# Side-chain substitutions in a minibinder against an InsJ-like helix-turn-helix protein

The target was the insertion element IS150 protein InsJ-like helix-turn-helix domain-containing protein of *Candidatus* Hakubella thermalkaliphila, possibly represented here by a single domain. The site comprised an N-terminal loop, the start of the following helix, and the end of a later helix with its adjoining loop.

Target sequence: MPKSVHLRWPSAQERKELERWGRSRSIPVGLWKRAILILDISRGRKLPEVAREIKLDAVNARKWIHRFNEQGLPGLKEREGRGRPSLYETFL

Starting binder, 94 residues: SEEEEEEQIDYRKDVIEGQVQQAAQEIKKVKASPEGKKKIKAASKAFEKAAKRFKFVAENRGNYSQKELDAAHADAIAKSERLQDVIEEAKKAQ

Predicted structure:
Amino acid sequence: MPKSVHLRWPSAQERKELERWGRSRSIPVGLWKRAILILDISRGRKLPEVAREIKLDAVNARKWIHRFNEQGLPGLKEREGRGRPSLYETFL
Amino acid sequence: SEEEEEEQIDYRKDVIEGQVQQAAQEIKKVKASPEGKKKIKAASKAFEKAAKRFKFVAENRGNYSQKELDAAHADAIAKSERLQDVIEEAKKAQ
Repeated sequence: MPKSVHLRWPSAQERKELERWGRSRSIPVGLWKRAILILDISRGRKLPEVAREIKLDAVNARKWIHRFNEQGLPGLKEREGRGRPSLYETFL
Repeated sequence: SEEEEEEQIDYRKDVIEGQVQQAAQEIKKVKASPEGKKKIKAASKAFEKAAKRFKFVAENRGNYSQKELDAAHADAIAKSERLQDVIEEAKKAQ
């Protein structure tokens, strides 16, 4: 297990969807950042480096990693419990 | 710094080794046709070979350029992701 940050290995289906998000020019920037975060970490980049490059604070970056570990892709799309359409739905 | 570079290389090694271990566990439990299992075995051997090569290059950096280290790492990652694809396809065909 990586010592500084634990990310469960994304499935092939999850990886391909994250890659699609990372290539999209029409999705919310927050979702784009979360996709890049998970992909880069799964490919051996350290969290502080990735967080700095995508301008995501390290505490929030760890939160998104934990949410991905627990909930998978749905964990990355939720803002904080839903009272309105998700940003993903709004921009699509 | 030199310490930050060593930490990055160590982290790369840890991630790939974790993937090797997780793949081995998944392969032991996979339900797939004999043909699917044969493809998984071939992809697994390719990943293990690439992972071992990256580890060797990383531990012998004085004999290799940064470009060679990065290429060995990228190859191991590519092989790990291909192995995932092969496992998933074999499970779907079941």

All structures and binding effects described here, however plausible, were computed rather than measured.

The starting binder faced the target with its first and third helices. At each step a script substituted residues in the best design so far, termed the reference, and the variant was compared with it.

## The basic patch and the Gly44 loop

The opening step changed binder Glu81 to Gln, and the variant was predicted to engage the target far less strongly than the reference. Glu81, in the third helix, had formed salt bridges with target Arg15 and Arg43, despite lying near the like-charged Glu19. With Gln, no reliable pose emerged. Because the amide retains the size of glutamate, the lost charge was the likely cause.

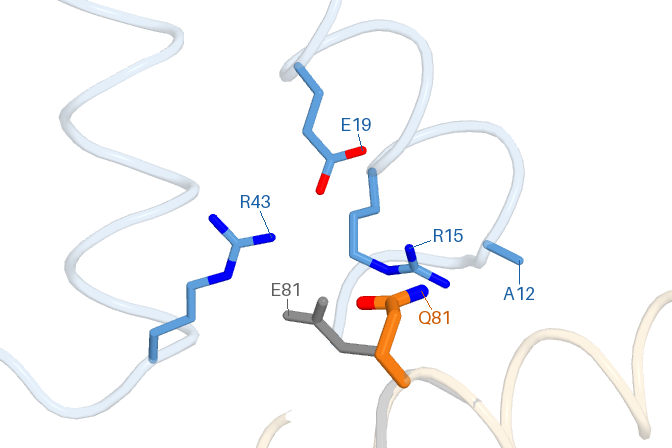
Glu81 to Gln, overlaid on the reference pose near target Arg15, Glu19 and Arg43, with the old side chain gray, the new one orange and target residues blue. Each close-up shows one of several predicted models, with close polar atoms joined by dashes; only those that persist from model to model count as bonds in the text.

For the variant combining Gln8 to Asn, Ala76 to Val and Ile87 to Leu, the modelled interface bound better, and it became the reference. Asn8 still rested against target Lys46 but lacked the hydrogen bond from Gln8 to the Gly44 backbone. Positions 76 and 87 made no steady target contact before or after, while binder Ser80 replaced Ala23 against target Trp9. These contacts did not explain the gain.

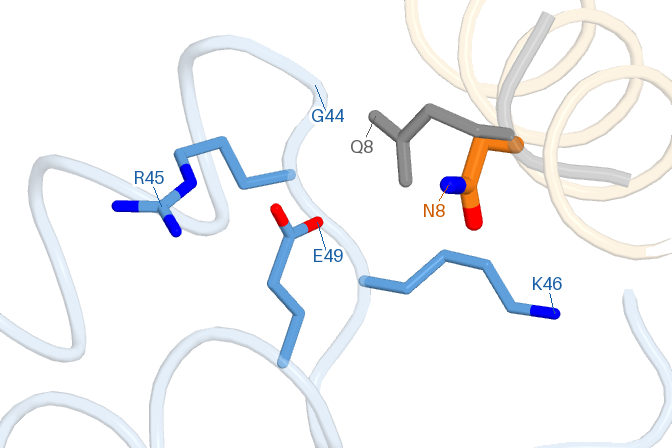
Gln8 to Asn beside target Gly44, Arg45 and Lys46.

Together, Arg12 to Lys, Glu81 to Lys and Glu88 to Pro probably left the binder holding much less tightly, according to the prediction. Arg12 had touched target Gly44, and Glu88 had lain against Ala12 and Gln13; the variant could not be placed with confidence. A positive charge facing target Arg15 and Arg43 and a proline within the third helix were both plausible liabilities.

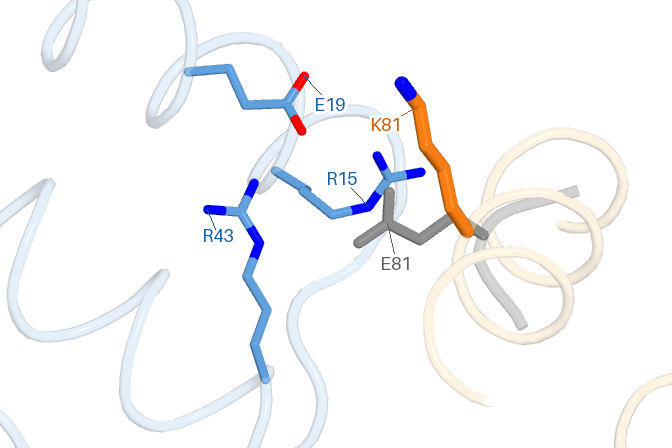
Glu81 to Lys among target Arg15, Glu19 and Arg43.

For predicted binding, the combination of Tyr11 to Arg, Val15 to Glu and Ser80 to Gln was strongly detrimental. Tyr11 had covered target Gly44, Arg45 and Lys46, Val15 had met Gly44, and Ser80 had adjoined Trp9. No dependable complex was obtained. Arg11 may have been repelled by the basic loop, although its effect was not separated from the others.

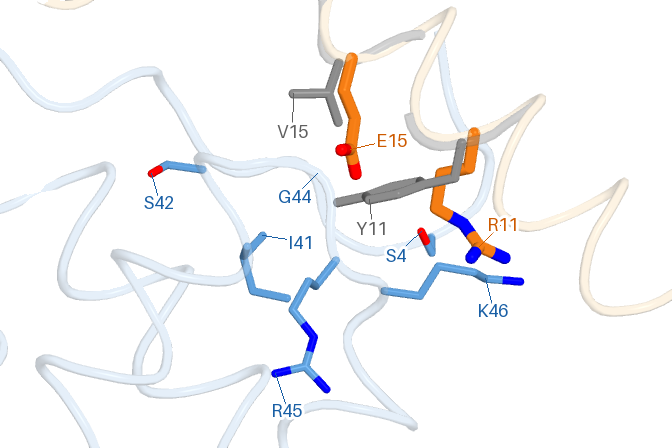
Tyr11 to Arg and Val15 to Glu, overlaid on the reference pose near target Gly44, Arg45 and Lys46.

With Tyr11 to His alone, the computed hold on the target was firmer, and the substitution was carried forward. His11 kept the contacts with target Gly44 and Lys46 but not Arg45. A smaller, largely uncharged ring perhaps fitted this loop more comfortably, though no new contact accounted for the improvement.

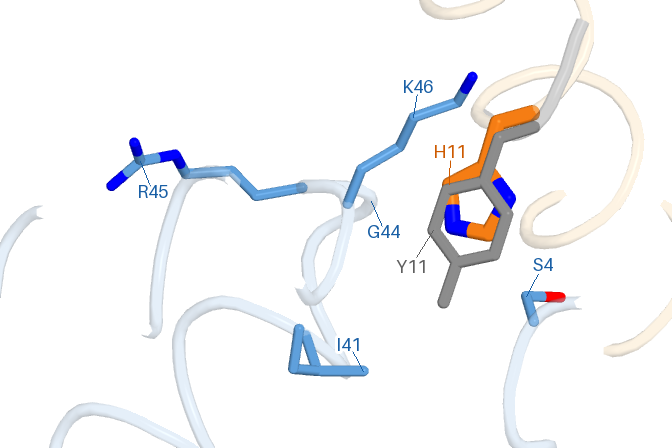
Tyr11 to His against target Gly44, Arg45 and Lys46.

## Around target Trp9 and Arg43

The variant carrying Gln19 to Tyr and Gln22 to Asp was predicted to engage the target more strongly, and became the reference. Like Gln19, Tyr19 lay against target Trp9 and hydrogen-bonded to the Ser42 backbone, but it also pressed against Ser42. Asp22 preserved its predecessor's contact with Trp9 and added a hydrogen bond to that residue's backbone, a role suited to a short carboxylate.

Binder Ala23 and Glu26 also closed on Trp9, and Ser80 hydrogen-bonded to it. Meanwhile, His11 and Val15 withdrew from target Gly44, and His73 lost a hydrogen bond to the Arg43 backbone. A closer enclosure of the tryptophan apparently outweighed these losses.

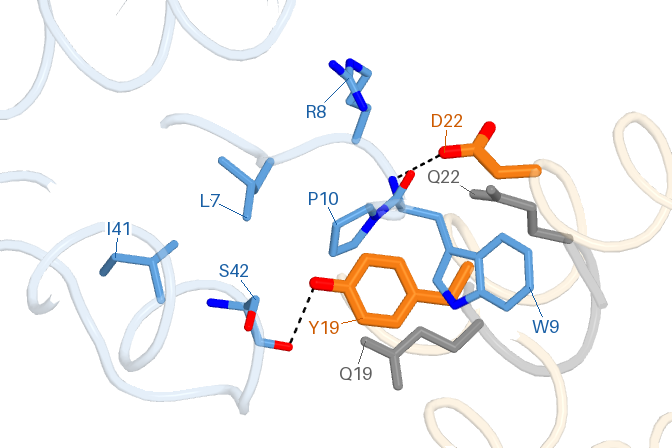
Gln19 to Tyr and Gln22 to Asp around target Trp9 and Ser42.

With Ala23 to Trp and Glu81 to Asp, the modelled interface bound far worse. Ala23 had abutted target Trp9, while Glu81 had contacted Arg15 and paired with Arg43. The variant's position was left uncertain. A bulky indole could have crowded Trp9, or aspartate, despite its charge, could have been too short to reach the arginines.

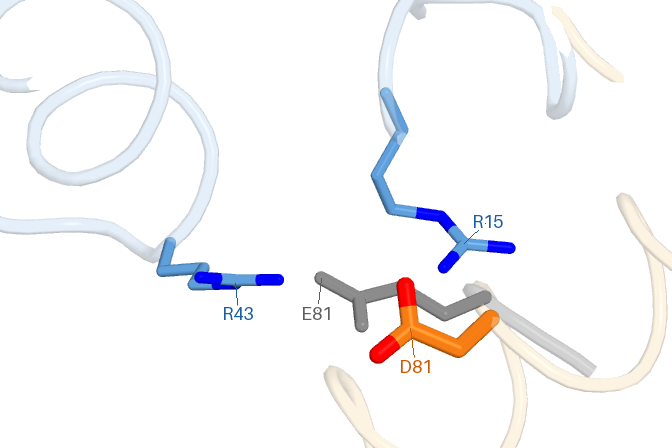
Glu81 to Asp, overlaid on the reference pose beside target Arg15 and Arg43.

Ile77 to Ser with Leu83 to Lys was expected to leave binding much less tight. Ile77 had leaned on target Arg43 and Leu83 on Trp9, and no convincing pose survived their replacement. Both substitutions removed hydrophobic surface that had probably suited the arginine's aliphatic stem and the indole ring.

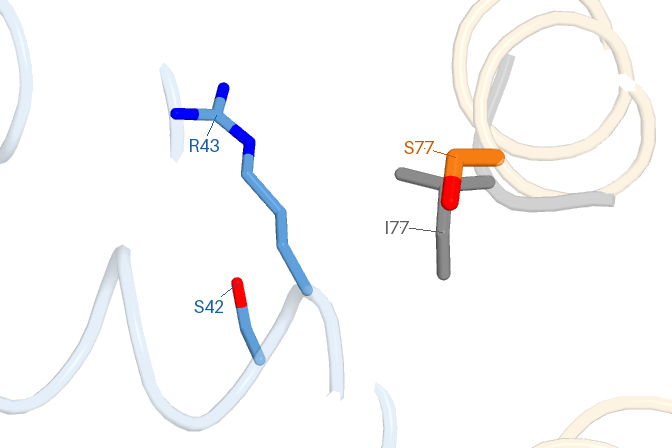
Ile77 to Ser, overlaid on the reference pose near target Ser42 and Arg43.

Returning Tyr19 to Gln was approximately neutral for predicted binding, and the reference kept Tyr. Gln19 retained the contact with target Trp9 and the hydrogen bond to the Ser42 backbone, losing only the additional packing against Ser42. This suggested that Asp22 had supplied most of the earlier paired gain.

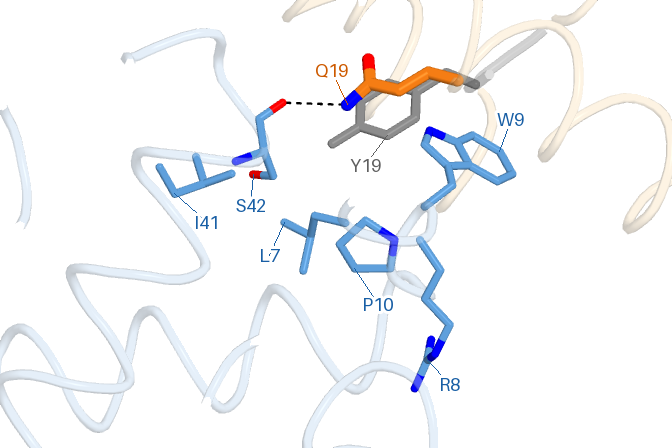
Tyr19 to Gln between target Trp9 and Ser42.

## Target Ala12 to Lys16 and the flanking loops

With Gln84 to Leu, Asp85 to Ser and Glu88 to Phe, the computed hold was far looser. Gln84 had fitted against target Trp9, Ser11 and Ala12, hydrogen-bonding to Arg15 and the Pro10 backbone. Asp85 had formed salt bridges with Arg15 and Lys16, and Glu88 a hydrogen bond with the Gln13 backbone. The variant had no well-defined placement, presumably because this polar network had been dismantled.

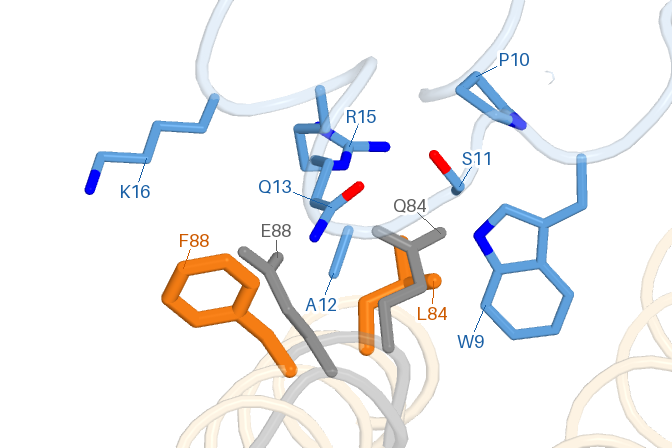
Gln84 to Leu and Glu88 to Phe along the target stretch from Trp9 to Lys16.

The single substitution Glu88 to Ile was predicted to make the binder engage much less strongly. Ile88 still touched target Ala12, but the contact with Gln13 and the hydrogen bond to its backbone disappeared, and the binder adopted a different pose. Glutamate probably helped to set the binding orientation by capping the start of this target helix, which a hydrocarbon side chain cannot do.

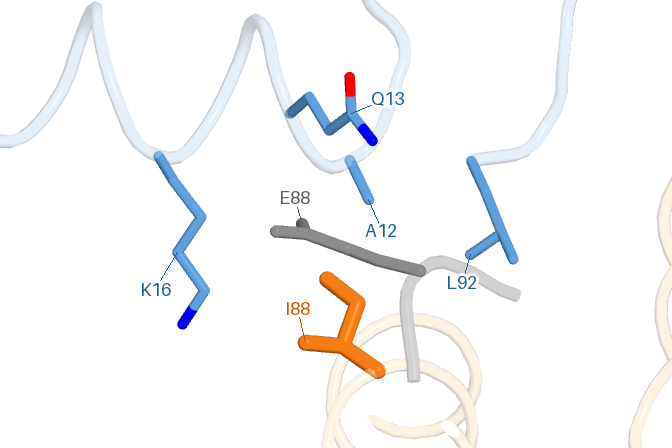
Glu88 to Ile near target Ala12, Gln13 and Lys16.

For Glu7 to Trp, Val15 to Asn and Ala23 to Trp together, the modelled interface bound far worse. Glu7 had formed a salt bridge with target Lys46, Val15 had only grazed His6, and Ala23 had met Trp9. No credible pose resulted. The lost ion pair or renewed crowding at position 23 could have been responsible.

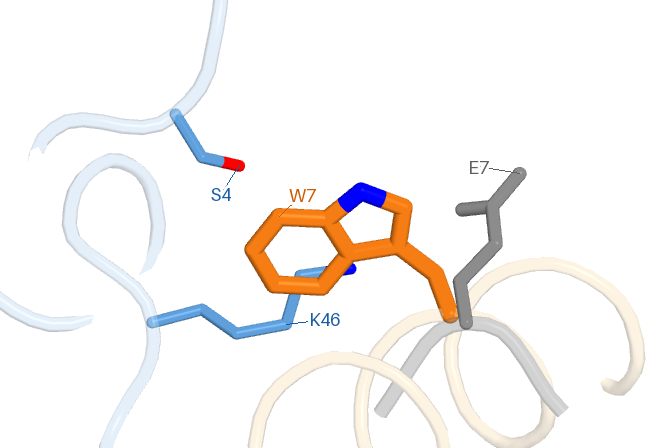
Glu7 to Trp, overlaid on the reference pose near target Ser4 and Lys46.

Arg12 to Leu, Ser80 to Leu and Glu88 to Asp probably left the modelled binder much less tightly bound. Leu12 settled against target Gly44, which Arg12 had scarcely reached, and binder His73 regained its bond to the Arg43 backbone. However, Leu80 touched Trp9 without serine's hydrogen bond, and Asp88 met Ala12 but no longer Gln13. Binder Asp22 also lost its bond to the Trp9 backbone, and Gln84 its contact with Ser11. Gains near Gly44 seemingly could not compensate for these losses.

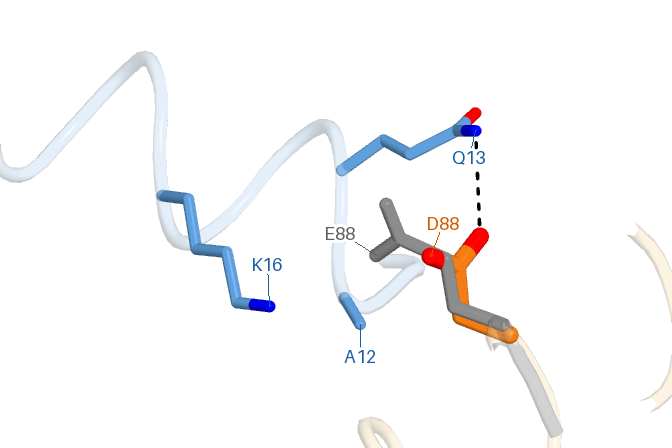
Glu88 to Asp near target Ala12, Gln13 and Lys16.

As far as predicted binding went, Leu83 to Ile with Asp85 to Phe was highly detrimental, and the complex could not be modelled reliably. Phenylalanine could not reproduce the salt bridges from Asp85 to target Arg15 and Lys16. The different branching of isoleucine may also have disturbed the fit against Trp9.

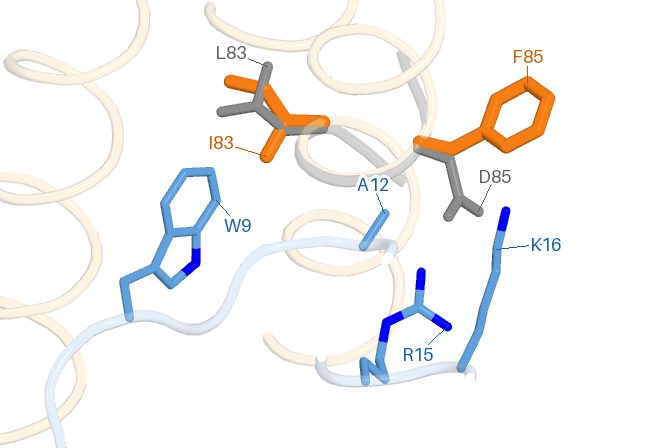
Asp85 to Phe and Leu83 to Ile, overlaid on the reference pose near target Trp9, Arg15 and Lys16.

With Leu83 to Phe and Glu88 to Lys, the computed hold was far looser and the pose unresolved. Phe83 introduced bulk where leucine had met target Trp9. Lys88 replaced the hydrogen-bond acceptor at the Gln13 backbone with a positive charge near Lys16, and either change might have been disruptive.

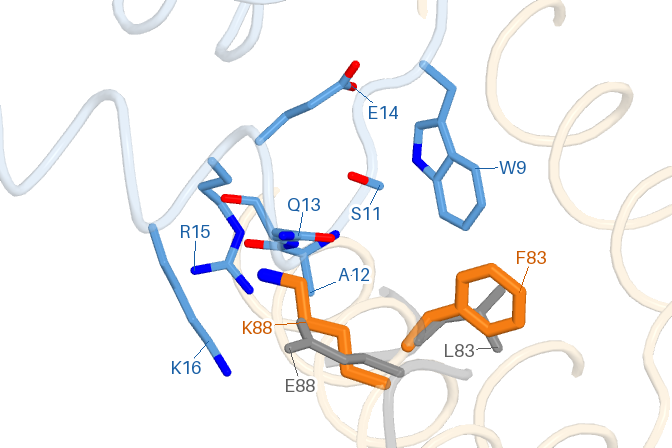
Glu88 to Lys and Leu83 to Phe, overlaid on the reference pose near target Trp9, Gln13 and Lys16.

The variant with Asp14 to Arg and Asp85 to Leu was predicted to engage far less strongly, and gave no trustworthy pose. Asp14 had only brushed target His6, so losing the Asp85 salt bridges to Arg15 and Lys16 seemed the likelier cause. Both substitutions, however, made the binder less negative opposite a basic surface.

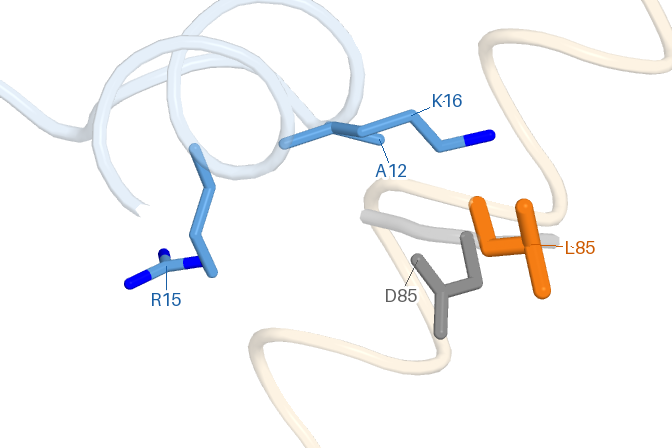
Asp85 to Leu, overlaid on the reference pose near target Ala12, Arg15 and Lys16.

For Tyr19 to Arg with Gln84 to Ala, the modelled interface bound worse. Arg19 kept the contact with target Trp9 and the bond to the Ser42 backbone, though not the packing against Ser42. Ala84 still met Trp9 and Ala12 but lost Ser11 and the hydrogen bonds to Pro10 and Arg15. Binder Val15 returned to Gly44, while Ser80 lost its bond to Trp9. The missing hydrogen bonds offered a likely explanation, although the added charge could have contributed.

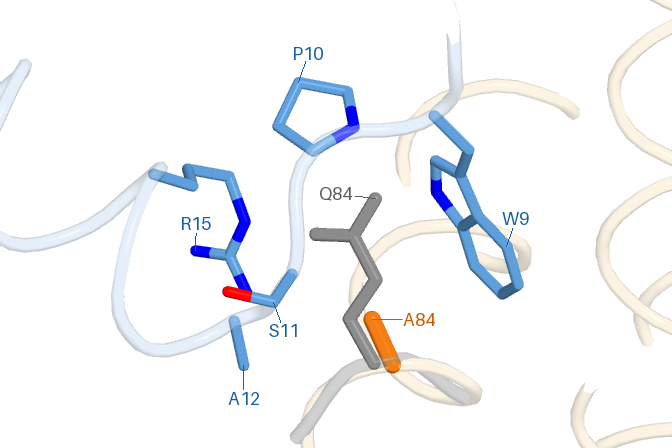
Gln84 to Ala beside target Trp9, Pro10, Ala12 and Arg15.

Asp22 to Thr, Ser80 to Asn and Glu81 to Met were together expected to leave binding much less tight. Asp22 and Ser80 had both hydrogen-bonded to target Trp9, and Glu81 had paired with Arg43. The variant found no assured position, consistent with altered hydrogen-bond geometry and an uncharged side chain facing the arginines.

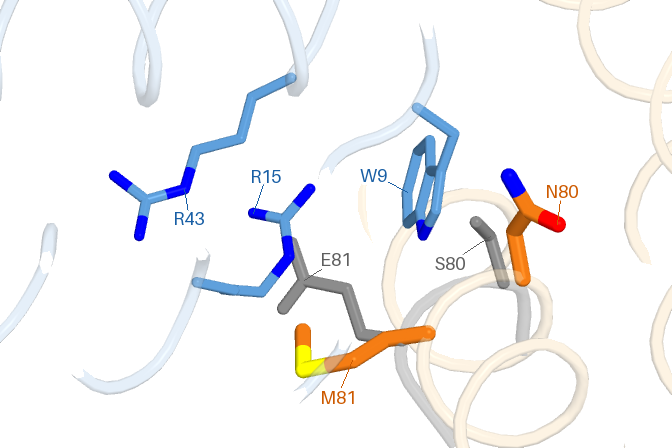
Glu81 to Met and Ser80 to Asn, overlaid on the reference pose near target Trp9, Arg15 and Arg43.

## The interface as a whole

The best design overall carried Gln8 to Asn, Tyr11 to His, Gln19 to Tyr, Gln22 to Asp, Ala76 to Val and Ile87 to Leu. It was predicted to bind far better than the starting design, through a confidently modelled interface in which Leu87 also met target Trp9.

Final binder: SEEEEEENIDHRKDVIEGYVQDAAQEIKKVKASPEGKKKIKAASKAFEKAAKRFKFVAENRGNYSQKELDAAHADVIAKSERLQDVLEEAKKAQ

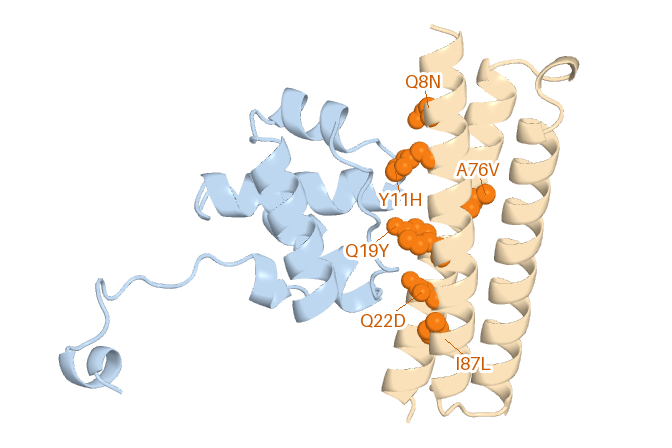
The final complex, with the target pale blue, the binder pale orange and side chains differing from the start shown as orange spheres.

The predictions favored a binder that enclosed target Trp9 and offered acidic side chains to the neighboring basic surface. Around Trp9, the preferred design combined hydrogen bonds from Asp22 and Ser80 with a small Ala23 and aliphatic Leu83 and Leu87, while position 19 accepted Tyr or Gln. Along the third helix, it presented Ile77 to target Arg43, Glu81 to Arg15 and Arg43, Gln84 to Pro10 and Arg15, Asp85 to Arg15 and Lys16, and Glu88 to the Gln13 backbone. At the edge, Glu7 paired with target Lys46, and His was preferred to Tyr at position 11.

The clearest changes to avoid, each tested alone, were neutralizing Glu81 and making position 88 hydrophobic. Combined substitutions also argued, less directly, against shortening either glutamate, removing the charge of Asp85 or the amide of Gln84, and crowding target Trp9 with bulky side chains.